Interviewer: The target is a DUF86 domain-containing protein from Gammaproteobacteria: MDRFGDNYQESILEHVKQCLEELEELQAISTSRTWTRLEYRAAERLLHILIEAAIGYAKQRVKKTAVAIPSDAYQAFEKLVDLNILNAQELVTWKKIIGLRNVLVHDYLNLNRELIKSIIDKQDYKVIADFFAKA

The starting binder is this nanobody, numbered sequentially along its chain: QVQLQESGGGLVQPGGSLRLSCAASGFTDDIVDMRWYRQAPGEEREFVAFILDFFGFTNYADSVKGRFTISRDNGKNTLYLQMNSLKPEDTAVYFCVANDVHGRDSWGQGTQVTVSS

A model of the two together, with the target as the first chain:
Amino acid sequence: MDRFGDNYQESILEHVKQCLEELEELQAISTSRTWTRLEYRAAERLLHILIEAAIGYAKQRVKKTAVAIPSDAYQAFEKLVDLNILNAQELVTWKKIIGLRNVLVHDYLNLNRELIKSIIDKQDYKVIADFFAKA
Amino acid sequence: QVQLQESGGGLVQPGGSLRLSCAASGFTDDIVDMRWYRQAPGEEREFVAFILDFFGFTNYADSVKGRFTISRDNGKNTLYLQMNSLKPEDTAVYFCVANDVHGRDSWGQGTQVTVSS
């Protein structure tokens, strides 16, 4: 009974679950000691993966409605508001998350360990995880 | 299409202070971060500071930490750079940059800061 889109969605959700478990492990380590360089790289990579997974998930949900193919990440979330899957306040939050993604992609050399550590220690990434709980 | 206009540059003695402003206009609701870069004569542009809308995070180049402070107003339409304890090596053209939700950068024209005794 699996459709192509349903298999894709399930695969993303399993990947996200694993990603979130690993982010929790890194946060637990951070409470007891300083991260190694490798752990820092893992934290940065996991955050990037989580955001890209959310963007991919959003695009897939828009494609299932045949409304239009989103041209970029922000447009995908705008379309979800048009579809009443997100509200206007949630779109404001996603605009900020896309800003974080742009820093991770475009300003990689300027990103410092304090930003990544803060996001993990405060679990600020959970606002991204909440997206995947929506029906 | 965001348009940026810097102001507040000028001539100041070592140890002095300046506050730079960057007024944003156009599609300002699309802005997700704002930054300051600077360029001294004959050198490449260098990062100075940024402010990210995601939880208000800020970051600074090591050369300016503790001396410079980046901030935005409540309306998010004006970016500031408070520069204290200025040194001759801070002499440069300072550029405001805005990044939008589509990943595009918009640059201001720059404002000259000269630190000279």
């Amino acid at each position: 009974m699996d459709r192509f889109g349903d298999n894709y969605q399930e695969s993303i959700l399993e990947h996200v679950k694993q990603c979130l478990e690993e982010l929790e492990e890194l946060q637990a380590i951070s409470t007891s000691r300083t991260w190694t360089r490798l752990e820092y790289r893992a934290a940065e990579r996991l955050l990037h993966i989580l955001i890209e997974a959310a963007i991919g998930y959003a695009k897939q949900r828009v494609k299932k409605t045949a409304v239009a193919i989103p041209s970029d990440a922000y447009q995908a979330f705008e379309k979800l508001v048009d579809l009443n899957i997100l509200n206007a306040q949630e779109l404001v939050t996603w605009k900020k998350i896309i800003g974080l993604r742009n820093v991770l992609v475009h300003d990689y050399l300027n990103l410092n360990r304090e930003l990544i550590k803060s996001i993990i220690d405060k679990q600020d990434y959970k606002v991204i995880a909440d997206f995947f709980a929506k029906a | 299409q965001v348009q940026l206009q810097e102001s507040g540059g000028g001539l100041v003695q070592p140890g002095g202070s300046l506050r730079l402003s960057c007024a944003a206009s156009g599609f300002t609701d699309d802005i997700v971060d704002m930054r300051w870069y600077r360029q001294a004569p004959g050198e490449e542009r260098e990062f100075v500071a940024f402010i990210l809308d995601f939880f208000g995070f800020t970051n600074y180049a090591d050369s300016v930490k503790g001396r410079f402070t980046i901030s935005r107003d409540n309306g998010k339409n004006t970016l500031y750079l408070q520069m204290n304890s200025l040194k001759p090596e801070d002499t440069a053209v300072y550029f405001c940059v805005a990044n939008d939700v589509h990943g595009r950068d918009s640059w201001g024209q720059g404002t000259q800061v000269t630190v000279s005794s």

All structures and binding effects discussed here are predicted, not measured.

In the first trial, does changing the binder's phenylalanine 55 to arginine enhance binding?

Designer: Yes, it enhances predicted binding. In the CDR2 loop, phenylalanine only rests against target Asp124. Arginine forms a salt bridge with it and a hydrogen bond to target Ser118, which probably outweigh the nearby positive charge of target Lys122. This design becomes the incumbent, the best so far and the base for further mutations.

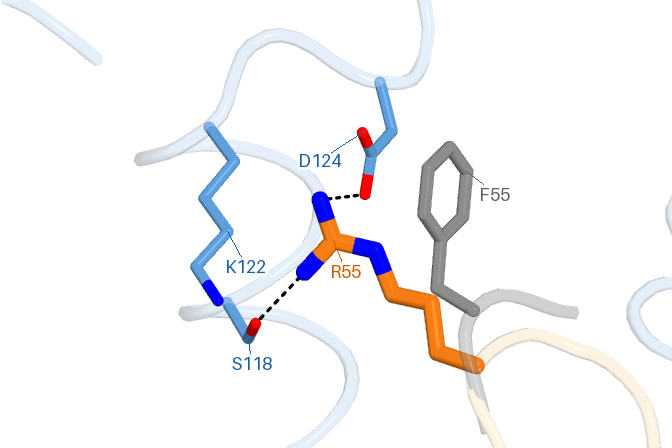
Phenylalanine 55 (gray) to arginine (orange), with target Ser118, Lys122 and Asp124 (blue). Dashes in these pictures mark polar contacts in a single prediction; the description keeps to bonds found in a majority of the models.

Interviewer: Does leucine 52 to arginine, also in CDR2, improve or spoil binding?

Designer: It is predicted to spoil it badly. Leucine sits against target Leu100, whereas with arginine the binder has no reliable placement. A long, charged side chain presumably suits this hydrophobic spot poorly.

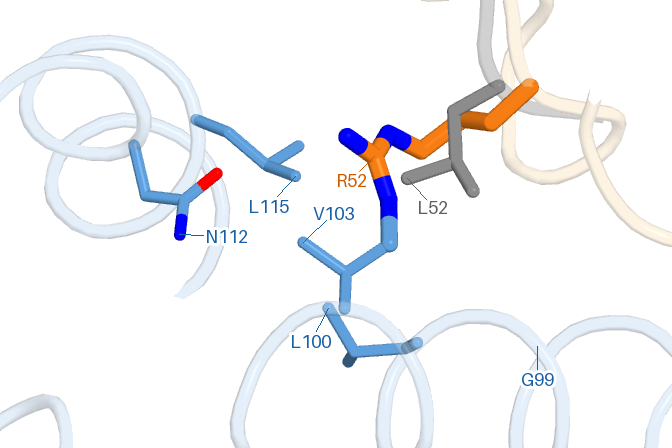
Leucine 52 to arginine, with target Leu100, Val103 and Leu115.

Interviewer: What does arginine 35 to threonine, in CDR1, do to affinity?

Designer: It leaves predicted affinity about the same, so the incumbent stays. Neither side chain holds a steady contact with the target, and losses elsewhere, including binder Asn99's hydrogen bond to target Asn102, seem to cost little.

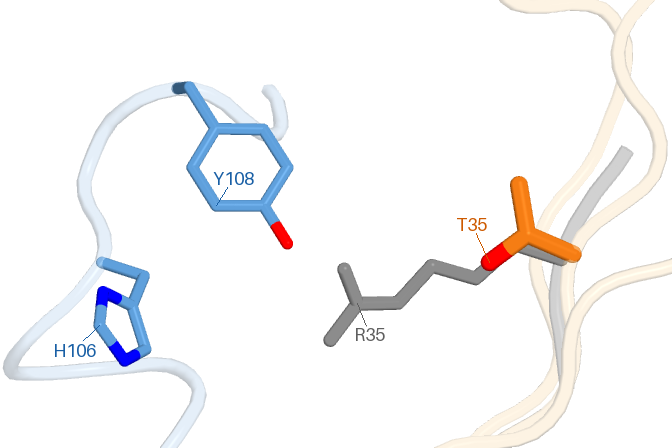
Arginine 35 to threonine, with target His106 and Tyr108.

Interviewer: Does phenylalanine 50 to histidine, in CDR2, enhance binding?

Designer: No, modelled binding is essentially unaltered. Histidine meets target Val103 where phenylalanine has no stable contact, but that brings no evident benefit, and phenylalanine stays.

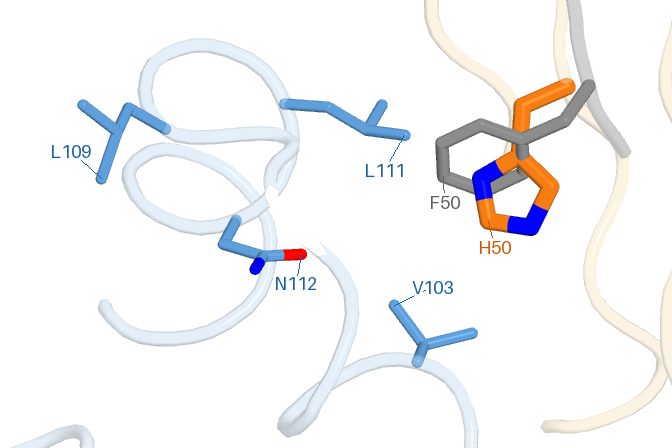
Phenylalanine 50 to histidine, with target Val103, Leu109 and Leu111.

Interviewer: Do leucine 52 to valine and phenylalanine 54 to leucine, together in CDR2, improve or spoil binding?

Designer: They spoil predicted binding severely. Valine loses target Leu100 and only grazes Val103. Binder Leu54 keeps target Lys96, Leu100 and Ile119 but loses Asp124. Both replacements are hydrophobic but smaller, so poorer filling may be the cause, though neither can be blamed alone.

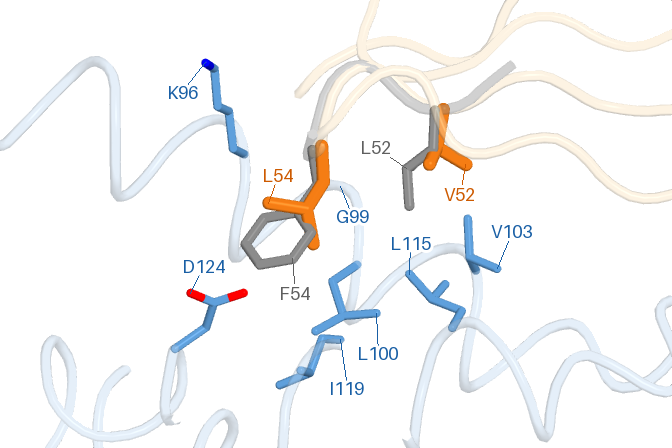
Leucine 52 to valine and phenylalanine 54 to leucine, with target Lys96, Leu100, Val103, Ile119 and Asp124.

Interviewer: What does leucine 52 to serine do to affinity?

Designer: It reduces computed affinity. Serine gives up target Leu100 and just brushes Gly99 and Val103. It is probably too small and polar to replace leucine's hydrophobic contact.

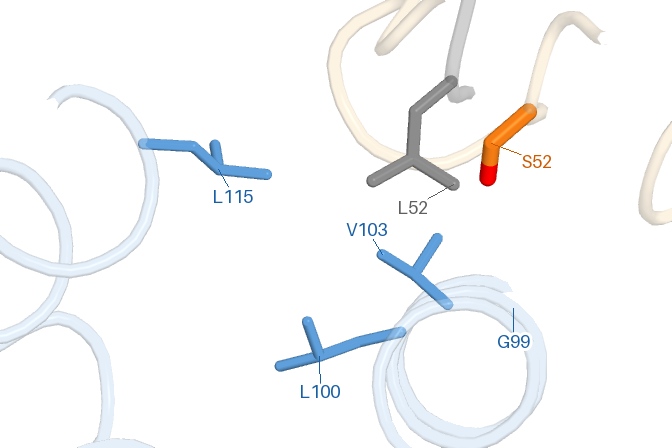
Leucine 52 to serine, with target Gly99, Leu100 and Val103.

Interviewer: Does glycine 103 to threonine, in the binder's CDR3, enhance binding?

Designer: No, predicted binding hardly changes. Threonine turns a glancing contact with target Asn102 into close packing and a hydrogen bond, while binder Arg55 loses its packing against target Lys122. The contacts don't explain why the new bond gains nothing. Glycine stays.

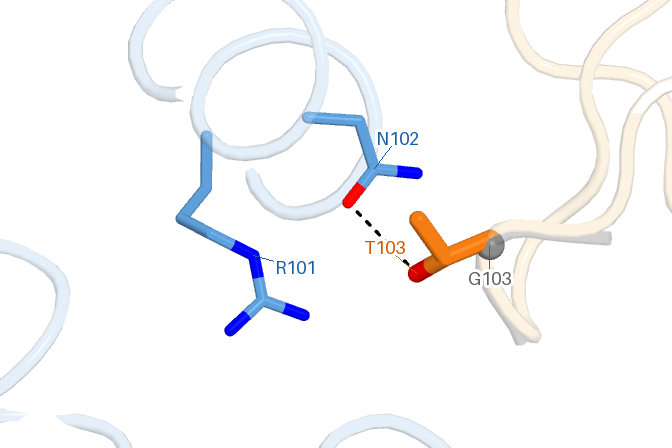
Glycine 103 to threonine, with target Arg101 and Asn102.

Interviewer: Does phenylalanine 57 to tyrosine, in CDR2, improve or spoil binding?

Designer: It is predicted to improve it. Phenylalanine lies against target Glu114 and Leu115. Tyrosine lies along target Leu115, Ser118 and Ile119, and hydrogen-bonds to Asp124 and the Ser118 backbone. Adding a hydroxyl while keeping the ring seems to suit this partly polar surface, even though binder Arg55 loses its bond to Ser118. Tyr57 joins Arg55 in the incumbent.

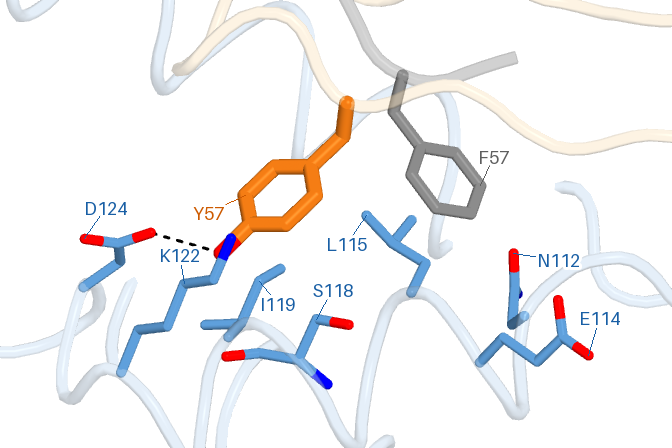
Phenylalanine 57 to tyrosine, with target Leu115, Ser118, Ile119 and Asp124.

Interviewer: What do leucine 52 to proline and tyrosine 57 to serine do to affinity?

Designer: They reduce predicted affinity sharply. Proline loses target Leu100 and Val103, and serine trades all of tyrosine's contacts for a faint touch on target Asn112. The binder also shifts on the target, plausibly because both supports go at once.

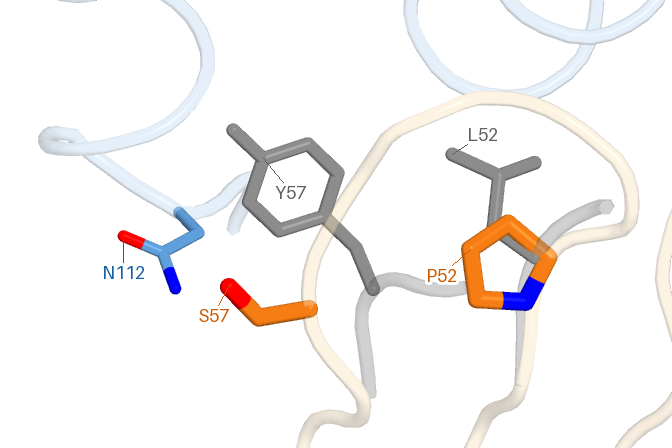
Leucine 52 to proline and tyrosine 57 to serine, with target Asn112 and the old binder overlaid on the new pose.

Interviewer: Does aspartate 29 to asparagine, in CDR1, with aspartate 53 to isoleucine, in CDR2, enhance binding?

Designer: No, the pair greatly reduces modelled binding. Position 29 keeps its backbone hydrogen bond to target Lys95, but isoleucine loses aspartate's contact with target Lys96, and the binder moves. Removing negative charges beside these lysines may hurt, though the trial cannot separate the mutations.

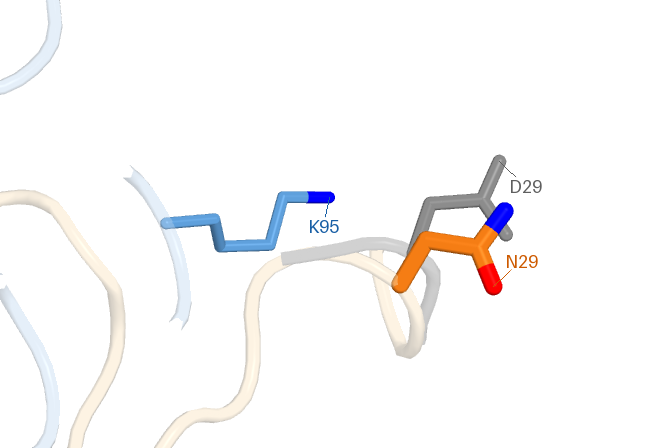
Aspartate 29 to asparagine, with target Lys95.

Interviewer: Do valine 32 to histidine, in CDR1, and glycine 103 to glutamine improve or spoil binding?

Designer: They seem to do neither in the predictions. Histidine keeps valine's contacts with target Lys95 and Gly99, adds Ile98 and hydrogen-bonds to Asn102. Glutamine skims target Arg101, Asn102 and His106. Polar groups must shed water to make contacts, which may cancel the gain. The incumbent stays.

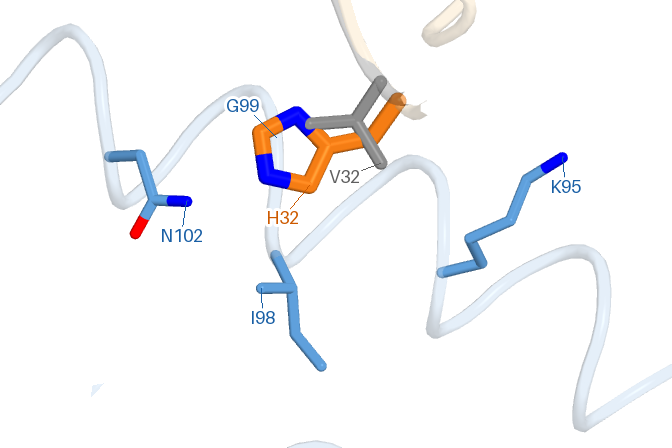
Valine 32 to histidine, with target Lys95, Ile98, Gly99 and Asn102.

Interviewer: What does phenylalanine 54 to valine do to affinity?

Designer: It greatly reduces expected affinity. The ring spans target Lys96, Ile97, Leu100 and Asp124, while valine reaches only Lys96. The binder shifts, and its Tyr57 loses packing against target Ser118 and Ile119. The large ring appears to help seat the whole loop.

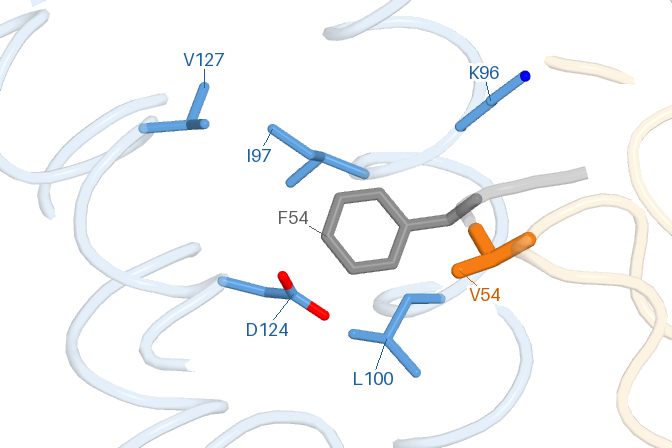
Phenylalanine 54 to valine, with target Lys96, Ile97, Leu100 and Asp124.

Interviewer: Does aspartate 33 to serine with arginine 35 to tryptophan, both in CDR1, enhance binding?

Designer: Yes, the pair enhances predicted binding. Both original residues only graze the target. Serine makes no lasting contact, but tryptophan covers target Val103, His106 and Leu109, and binder Phe47 and Phe50 now meet Leu109 too. This suggests a new hydrophobic cluster, though removing aspartate's charge may also help. Both mutations enter the incumbent.

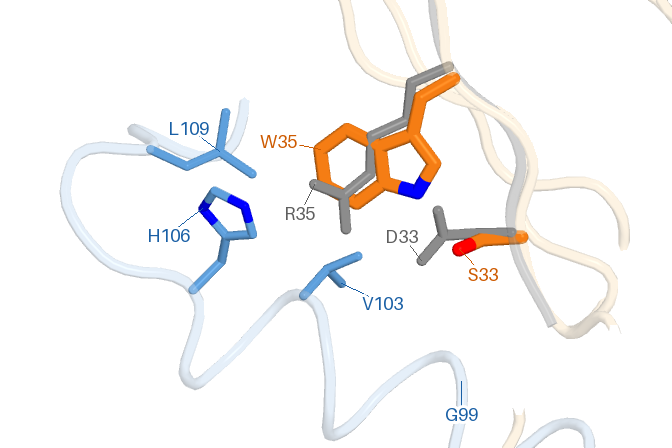
Aspartate 33 to serine and arginine 35 to tryptophan, with target Val103, His106 and Leu109.

Interviewer: Do phenylalanine 50 to isoleucine and leucine 52 to aspartate improve or spoil binding?

Designer: They spoil computed binding badly. Binder Phe50 by now touches target Val103, Leu109, Leu111 and Leu115, and isoleucine retains only Val103. Aspartate replaces leucine's close fit to target Leu100 and Val103 with marginal contact. Lost packing and a charge on a nonpolar surface could both contribute.

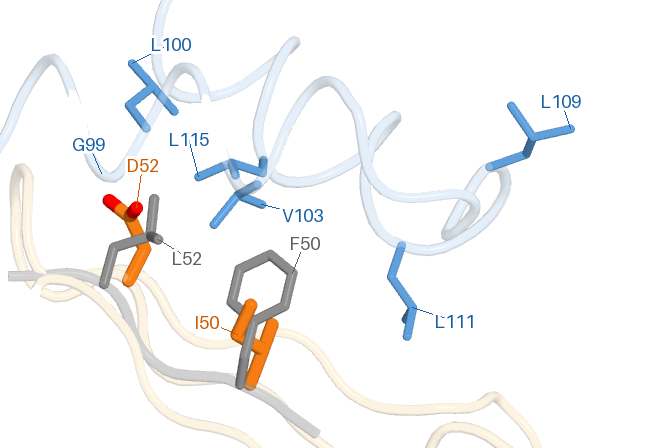
Phenylalanine 50 to isoleucine and leucine 52 to aspartate, with target Leu100, Val103, Leu109, Leu111 and Leu115.

Interviewer: What does tryptophan 35 to valine do to affinity?

Designer: It reduces predicted affinity. Valine keeps none of the contacts with target Val103, His106 and Leu109, and binder Phe47 also parts from Leu109. Since binder Ser33 is unchanged, tryptophan itself matters here, probably through its reach and broad face.

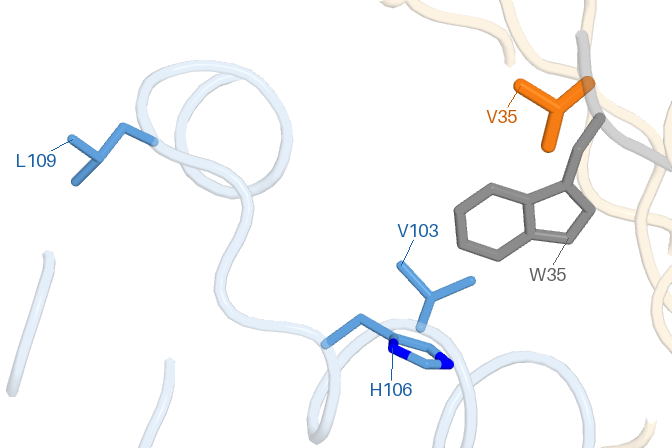
Tryptophan 35 to valine, with target Val103, His106 and Leu109.

Interviewer: Does leucine 52 to glycine with tyrosine 57 to arginine enhance binding?

Designer: No, modelled binding falls steeply. Glycine has no side chain to offer target Leu100 and Val103. Arginine touches target Leu115 and bonds to Ser118, but loses Ile119 and Asp124 and brings its positive charge near Lys122. Either mutation could be costly.

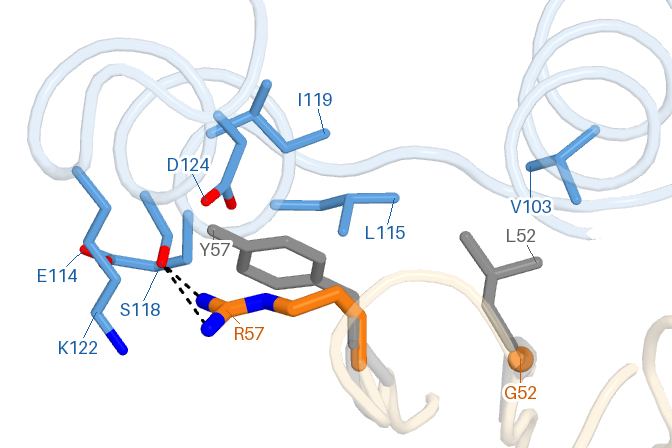
Leucine 52 to glycine and tyrosine 57 to arginine, with target Val103, Leu115, Ser118, Lys122 and Asp124.

Interviewer: Does tyrosine 57 to asparagine improve or spoil binding?

Designer: It is expected to spoil it. Asparagine keeps only target Leu115, losing the hydrogen bonds to Ser118 and Asp124, and binder Trp35, Phe47 and Phe50 all leave target Leu109. A polar group without the ring's length appears insufficient.

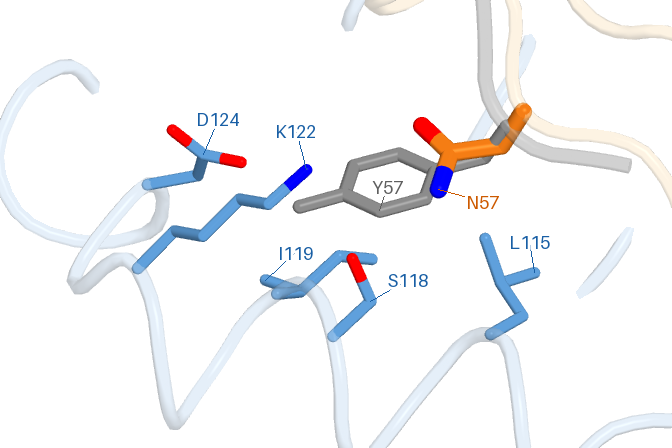
Tyrosine 57 to asparagine, with target Leu115, Ser118, Ile119 and Asp124.

Interviewer: What does leucine 52 to alanine do to affinity?

Designer: It reduces predicted affinity greatly, so the incumbent stays. Alanine loses target Leu100 and Val103, and binder Trp35 comes away from Val103 as well. Being nonpolar is apparently not enough without leucine's bulk.

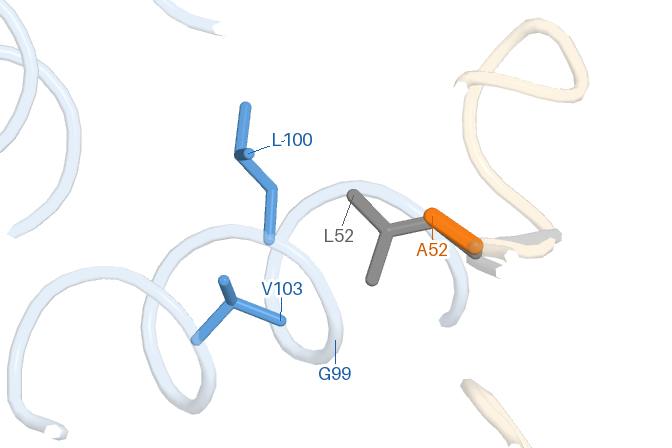
Leucine 52 to alanine, with target Gly99, Leu100 and Val103.

Interviewer: Which design is best overall?

Designer: The one carrying aspartate 33 to serine, arginine 35 to tryptophan, phenylalanine 55 to arginine and phenylalanine 57 to tyrosine. It is predicted to bind far better than the start, with a confidently modelled interface: QVQLQESGGGLVQPGGSLRLSCAASGFTDDIVSMWWYRQAPGEEREFVAFILDFRGYTNYADSVKGRFTISRDNGKNTLYLQMNSLKPEDTAVYFCVANDVHGRDSWGQGTQVTVSS

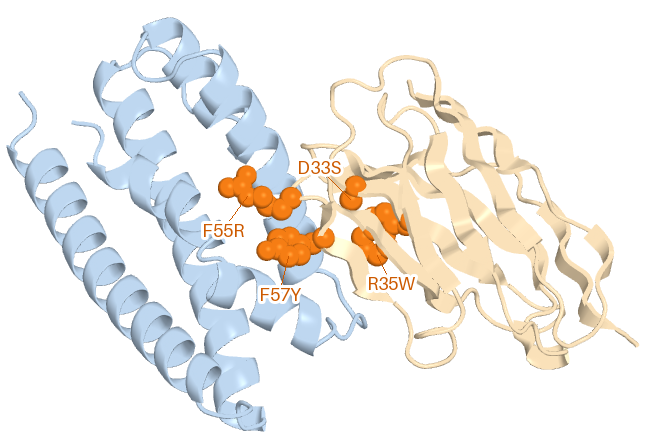
The final complex, with the target pale blue, the binder pale orange and the side chains that differ from the start as orange spheres.

Interviewer: What does this target want from a binder?

Designer: The predictions favor a CDR2 that fits closely against the target's helices. That means leucine at binder position 52 against target Leu100 and Val103, and phenylalanine at 54 across target Lys96, Ile97 and Leu100. Beside them, target Asp124 takes a salt bridge from binder Arg55 and a hydrogen bond from binder Tyr57, whose ring also covers target Leu115 and Ile119.

They also favor tryptophan at binder position 35, gathered with Phe47 and Phe50 around target Leu109. The binder's Asp29 and Asp53, near target Lys95 and Lys96, look worth keeping, although that evidence comes only from changing them together.

The predictions argue against shrinking binder positions 35, 52, 54 or 57, and against putting a charge at 52. Extra hydrogen bonds to target Asn102 bring no clear predicted gain.